# Tuning a minibinder against a Sphingorhabdus lutea DUF4402 protein

The starting design is a 63-residue minibinder that sits against the strands of a DUF4402 domain-containing protein from Sphingorhabdus lutea.

Target sequence: MKIIKSAIMITGLCMAATPAFAAQESGNAGAEVINPISVTAANDISFGTFVANTASVGYVTIEPENIRSQCSVASCTGLFSPSTFNVTGEPGQAVNVSHIGDSLNPVTFQLTDGTNIITFGLILHTPVLTLDAAGAGSFNIGARLRIPANTPAGNYSGNYWVQVEYQ

Starting binder: MKKEPIKPSDVVPVGSDFYEDENGNHILLVYRVKVNGKYRYRYRVYDFDTPELVDEWDEDEEQ

Structure prediction before any mutation:
């Protein structure tokens, strides 16, 4: 038996050898890697030394500009300061500055002597900071401390959080 | 004593200051919020002594 038809069929399908042209084109890619951002505390908020009132709430206010703008308690003495934070990152970049509140109380922060609690709120005037040619910058945070009448004598301390991010 | 930082997904103030008026001692908080894919400023005023929220508006509300 012959399979001559198979030979003809193969010949008739040679059109599958029609040229297929490969097309090629170049593309470009790019990426920018920048310095990581960091923030460090350089100085802490200090309200100084004070005597609580006996009949009313008093306040001590420290401005970011290092001015005690309010002392409505019986006495204010000693050194006071705003906080200072140093930022490092990509030279010339703008940085957003924020403070982070407690999720239960986003408005106030706490000082404690281990037994008693008094509260303070932050003063942030610098929402944007542009890093210099060395990739450096700084900002201050002020605060107002609320001192209830007859707040017990003691050493009160606490913390708060700041956040920085590239714009 | 709380040591853990609050996660970055929380809404955070980008500005804060105090003022006093006939109704007492207030703190203004300024937020940068994302609404429909766009950033805008939101303002909140709290009574510093309670501390209850007493007012809130977005930058489009100029009054």

The binder's first strand makes backbone hydrogen bonds from P13 to target H99 and from S16 to target L124. Further along, binder F18 rests on target G121, I123 and R144, while a binder loop sets F48 against target Y59, T108, F120, G121, R144 and R146.

However believable they look, all structures and binding effects here are computed, not measured. Residues belong to the binder unless marked as the target's.

## The first strand and the F48 loop

Step 1 combines P5I, I6Q, S16I and N25W, and predicted affinity decreases sharply. Isoleucine at 16 keeps the backbone pairing with target L124, but has no hydroxyl to bond with target H99 and the backbone of target L122 and L124. Q6 loses its hold on target I100, and W25 trades a hydrogen bond to target R144 for packing. The lost polar bonds are a plausible cause, though no edit is isolated.

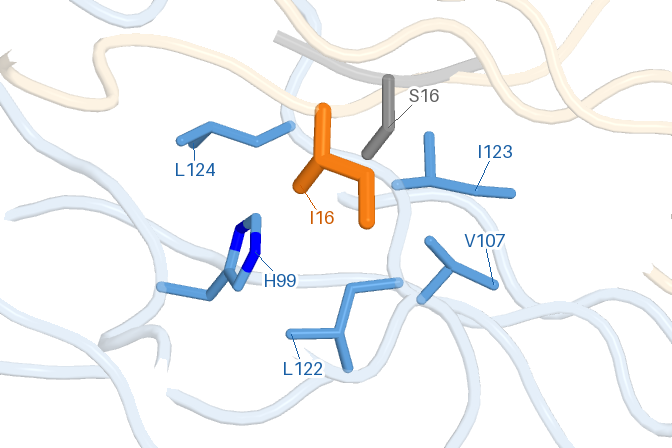
S16I, with the old side chain in gray, the new one in orange, and target residues including H99, L122 and L124 in blue. The close-ups each come from a single predicted structure, whose polar contacts are dashed; the description keeps to bonds found in a majority of the models.

Step 2, V12T with F48M, is far less likely to bind, by the model. Originally V12 lies against target S98 and I100, and F48 covers the broad patch around target G121. The variant cannot be placed reliably, so the idea that this patch needs a flat ring is only an inference.

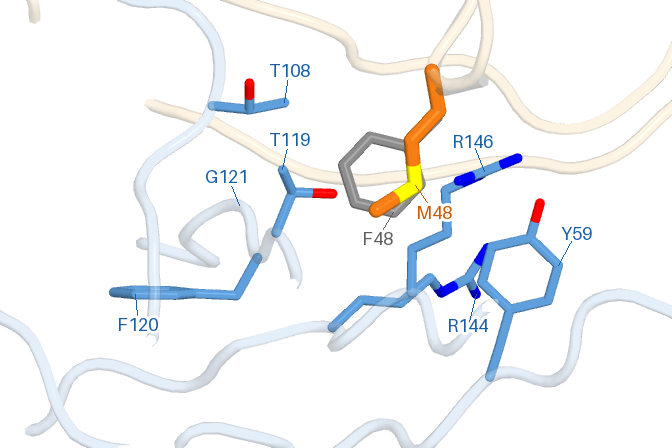
F48M near target Y59, T108, F120, G121, R144 and R146.

In step 3, P13I and G15Y increase predicted affinity. I13 keeps proline's backbone bond and packing with target H99, while Y15 reaches target H125 from a position that only grazed target L124. V11 also gains a backbone bond to target G101 and contact with target S103. Removing proline and glycine probably favors a regular strand. Both edits carry forward into the best design so far.

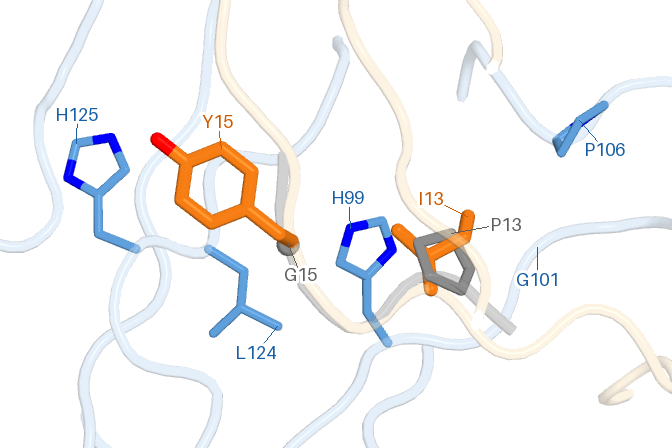
P13I and G15Y with target H99, G101, L124 and H125.

Step 4 adds V11I and F18M, and predicted affinity is lower. Both side chains keep their predecessors' partners, so their contacts do not explain the drop. Elsewhere, E20 loses a salt bridge to target R144.

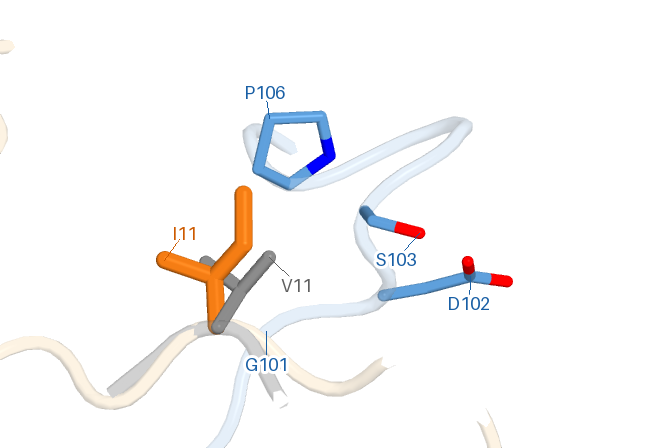
V11I beside target G101, D102, S103 and P106.

Step 5, D17E with F18I, is expected to reduce affinity. The longer E17 is no longer close to the like charge of target E63, but gives up the hydrogen bond to target H125. I18 retains target I123 and R144 while losing target G121, and F48 slips off target T108 and F120. Even conservative swaps seem to disturb the fit here.

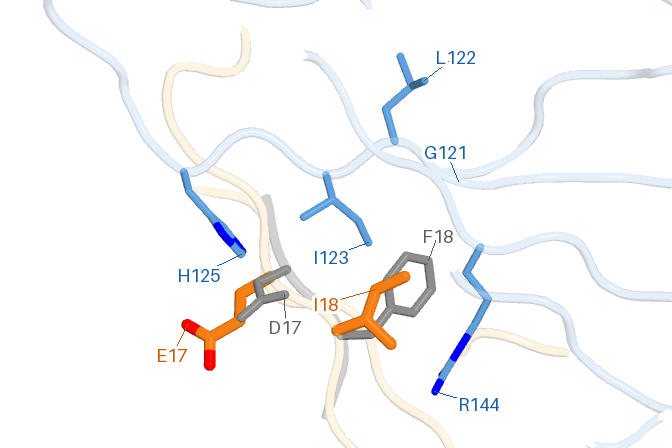
D17E and F18I with target G121, I123, H125 and R144.

With I13Y and F18Y in step 6, predicted affinity is much lower. The binder shifts: Y13 leaves target H99 for target N96, P127 and V128, Y18 loses target G121, and the backbone bonds at 11 and 13 disappear. The added bulk may be incompatible with the strand pairing.

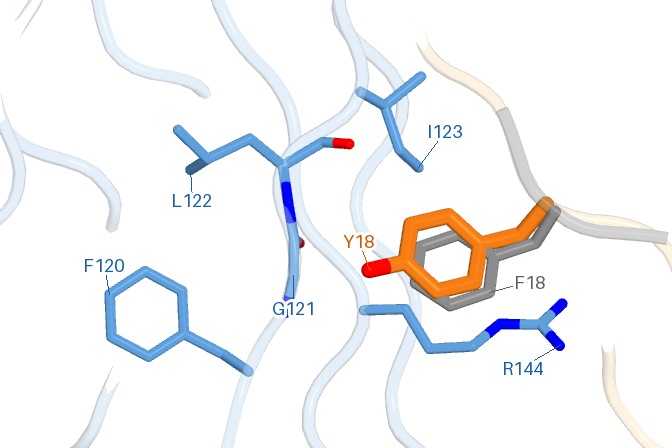
F18Y among target F120, G121, I123 and R144.

## Around the target's S103 loop and R144

Step 7 brings S9G, D10Q, V11I and V12A, and predicted affinity is higher. G9 hydrogen bonds through its backbone to target S103, which serine only brushed. Q10 picks up target I100 as the smaller A12 withdraws from it, and I11 extends its packing from target S103 to target G101 and P106. Glycine's flexibility may let this end of the strand settle closer.

All four edits join the best design so far. Since V11I is acceptable here, F18M becomes the likelier cause of the drop in step 4, although the surroundings differ.

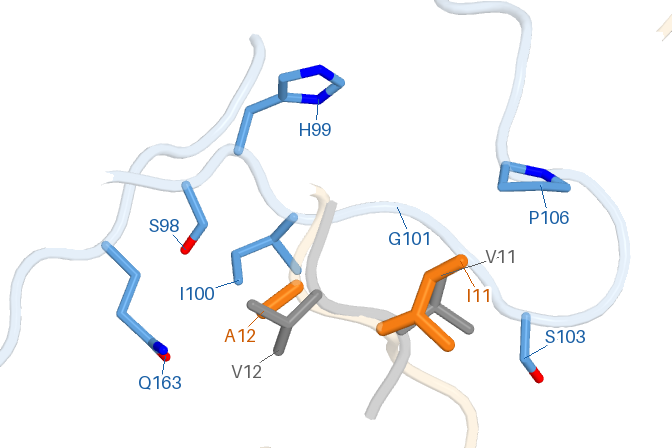
V11I and V12A with target S98, I100, G101, S103 and P106.

Step 8 tries M1R, A12L, N25F and R44Y, which together decrease predicted affinity. L12 fills in against target S98 and Q163, while positions 1 and 44 make no lasting contact. F25 lies on target Y59, Q70 and R144 without asparagine's hydrogen bond, and E20 loses its polar links to target Q70 and R144. The ring may be displacing a useful charged interaction.

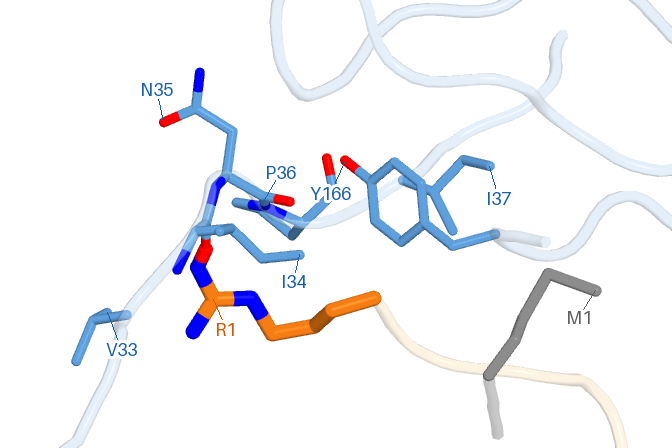
M1R, with the old binder laid onto the new pose, and target V33 through I37 and Y166.

For Y15R, F18Y, L29I and Y46N in step 9, predicted affinity is lower. R15 gives up target H125, and I29 and N46, on the second and third strands, both lose target V107. New hydrogen bonds form from Y18 to target E63 and S69 and from N46 to the backbone of target L104. They apparently do not repay the lost packing, perhaps because polar groups must first shed water.

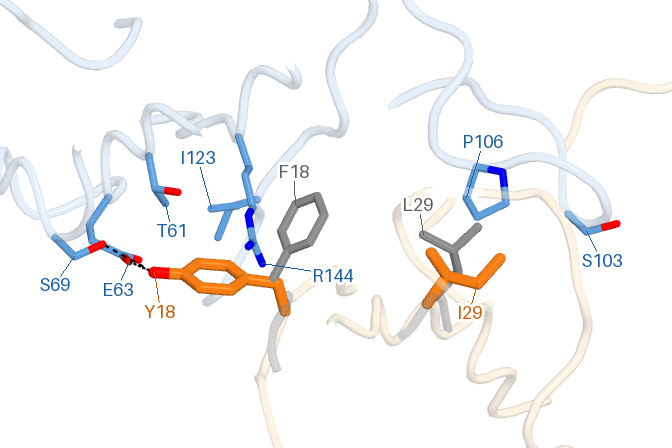
F18Y and L29I with target E63, S69, P106, I123 and R144.

## Along the target's H99 and L124 strands

Step 10, K3P with V14T, leaves predicted affinity essentially unchanged. Before and after, position 3 only skims target E165, and position 14 is at the fringe of target V97, S98, L124 and P127. Threonine resembles valine in shape, which may explain the tolerance. Neither edit is kept.

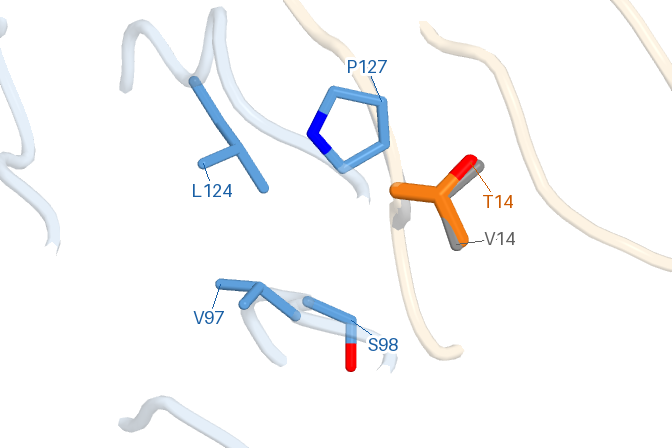
V14T near target V97, S98, L124 and P127.

In step 11, Q10L, I13M, Y15Q and P51E make the design less likely to bind, by the model. L10 and M13 keep their partners and add target D102 and P106, respectively. Q15 largely loses tyrosine's contact with target H125, and loop residue E51 exchanges target V107 for bonds to target T108 and R146. As in step 9, new polar contacts seem not to offset lost packing.

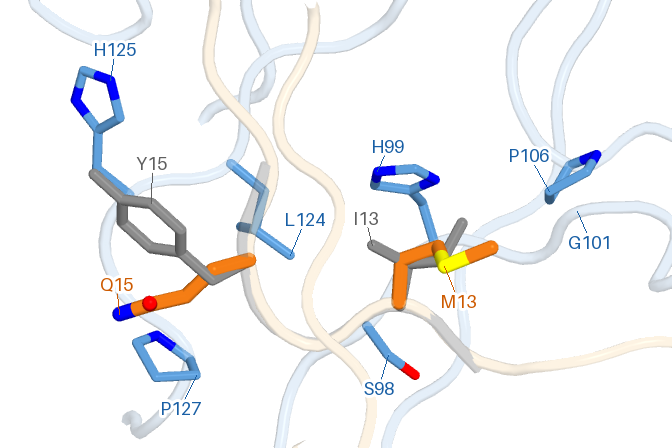
I13M and Y15Q with target H99, P106, L124 and H125.

Step 12 introduces M1F, K3E, E4L and S16F, and predicted affinity decreases greatly. The binder docks differently, with F16 away from target H99 and L124 and against target T108, F120 and G121, previously the site of F48. E3 now meets target L104. Most likely a phenyl ring cannot fit where serine sat.

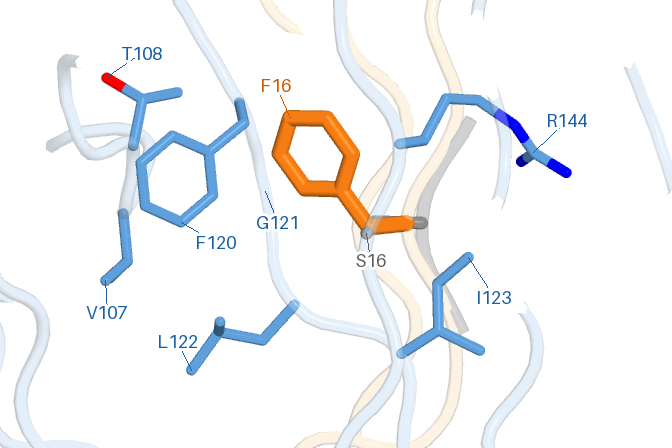
S16F, with the old binder laid onto the new pose, and target T108, F120, G121 and R144.

S16V and R32L, in step 13, are expected to reduce affinity. Position 32 stays clear of the target either way, which points to position 16. Valine preserves the backbone pairing with target L124 and leans on target L122, but the hydroxyl's hydrogen bonds are gone. Modest size alone appears insufficient.

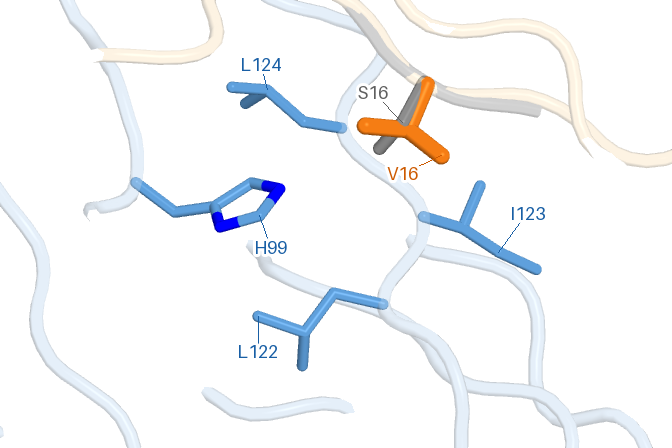
S16V beside target H99, L122, I123 and L124.

Step 14 combines E4A, I13L, S16N and F48I, and predicted affinity is far lower. No dependable placement emerges, so there are no new contacts to read. The edits alter the S16 hydrogen-bond site, the F48 patch and the residue lying on target H99 all at once, and their effects cannot be separated.

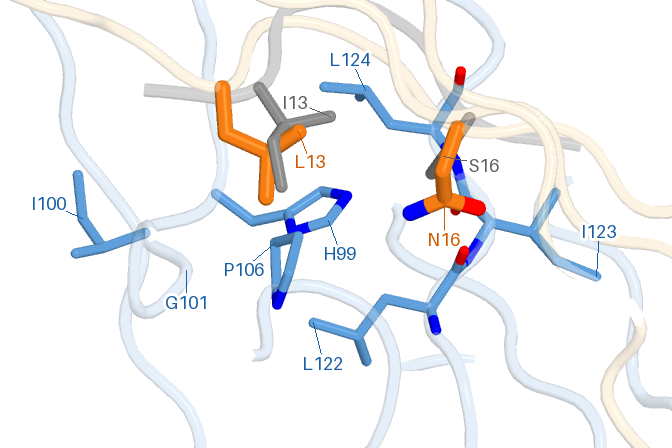
S16N and I13L, with the variant laid onto the earlier design's pose, near target H99, G101, L122 and L124.

## The second strand and its neighbors

With M1P, D17K, N25K and L29Q in step 15, predicted affinity decreases. K17 removes the like-charge pairing with target E63 but loses the hydrogen bond to target H125. K25 keeps target Y59 and drops the bond to target R144, whose positive charge may repel it. Q29 replaces packing on target P106 and V107 with a bond to that proline's backbone, probably a poor trade on a nonpolar surface.

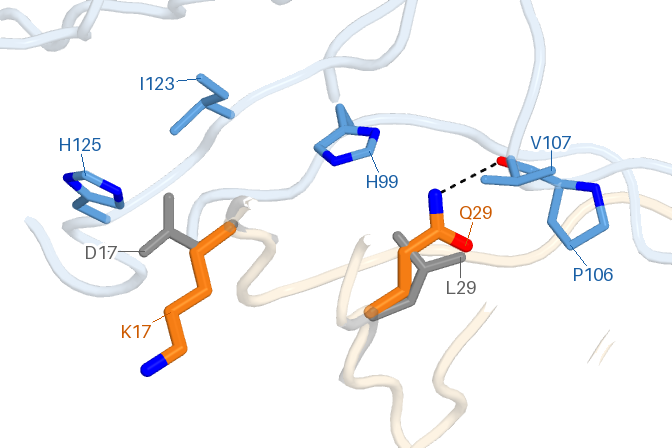
L29Q and D17K with target P106, V107, I123 and H125.

Step 16 makes E4P, V14T, D21T and N25V, and predicted affinity stays about level. Positions 4 and 21 remain off the interface, and T14 is again marginal. V25 lies against target R144 without the former hydrogen bond or contact with target Y59, suggesting that neither is essential. These edits are not carried forward.

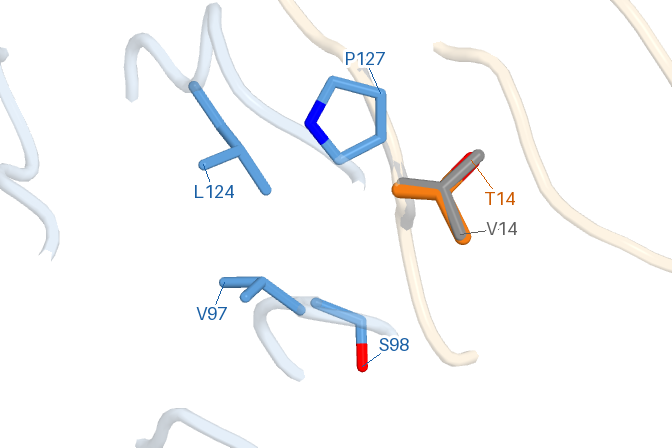
V14T alongside target V97, S98, L124 and P127.

## What this target wants

The best design overall comes from step 7 and carries S9G, D10Q, V11I, V12A, P13I and G15Y. Its interface is confidently modelled, and its predicted affinity is much higher than that of the start.

Final binder: MKKEPIKPGQIAIVYSDFYEDENGNHILLVYRVKVNGKYRYRYRVYDFDTPELVDEWDEDEEQ

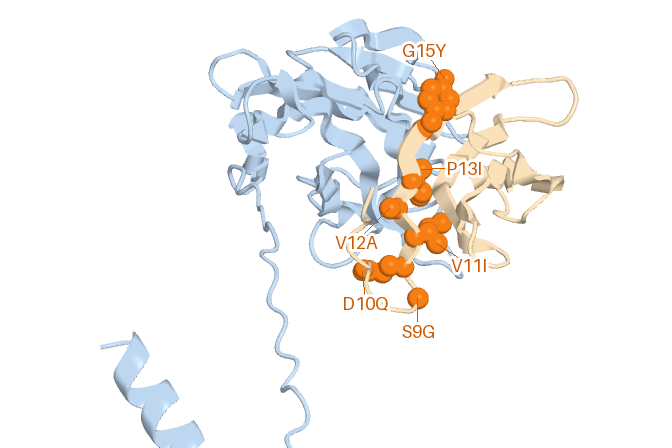
The whole final complex, with the target in pale blue, the binder in pale orange and side chains that differ from the start as orange spheres.

The predictions favor a binder whose backbone pairs with target S103, G101, H99 and L124. Because edits came in groups, individual preferences are inferences. The favored combination has flexible G9 leading into the strand, Q10 on target I100, isoleucines at 11 and 13, a small residue at 12 and an aromatic at 15 against target H125.

Short polar side chains are favored at S16 and D17, with acidic E20 and D49 facing target R144 and R146. Phenylalanines at 18 and 48 cover the area around target G121, while I27, L29, Y46 and P51 supply nonpolar contact with the target's P106 and V107 loop.

The predictions argue against replacing S16, F18 or F48, since every variant that does so fares worse. They also discourage bulky rings at 13 or 25, and exchanging packing on target V107 or H125 for extra polar bonds.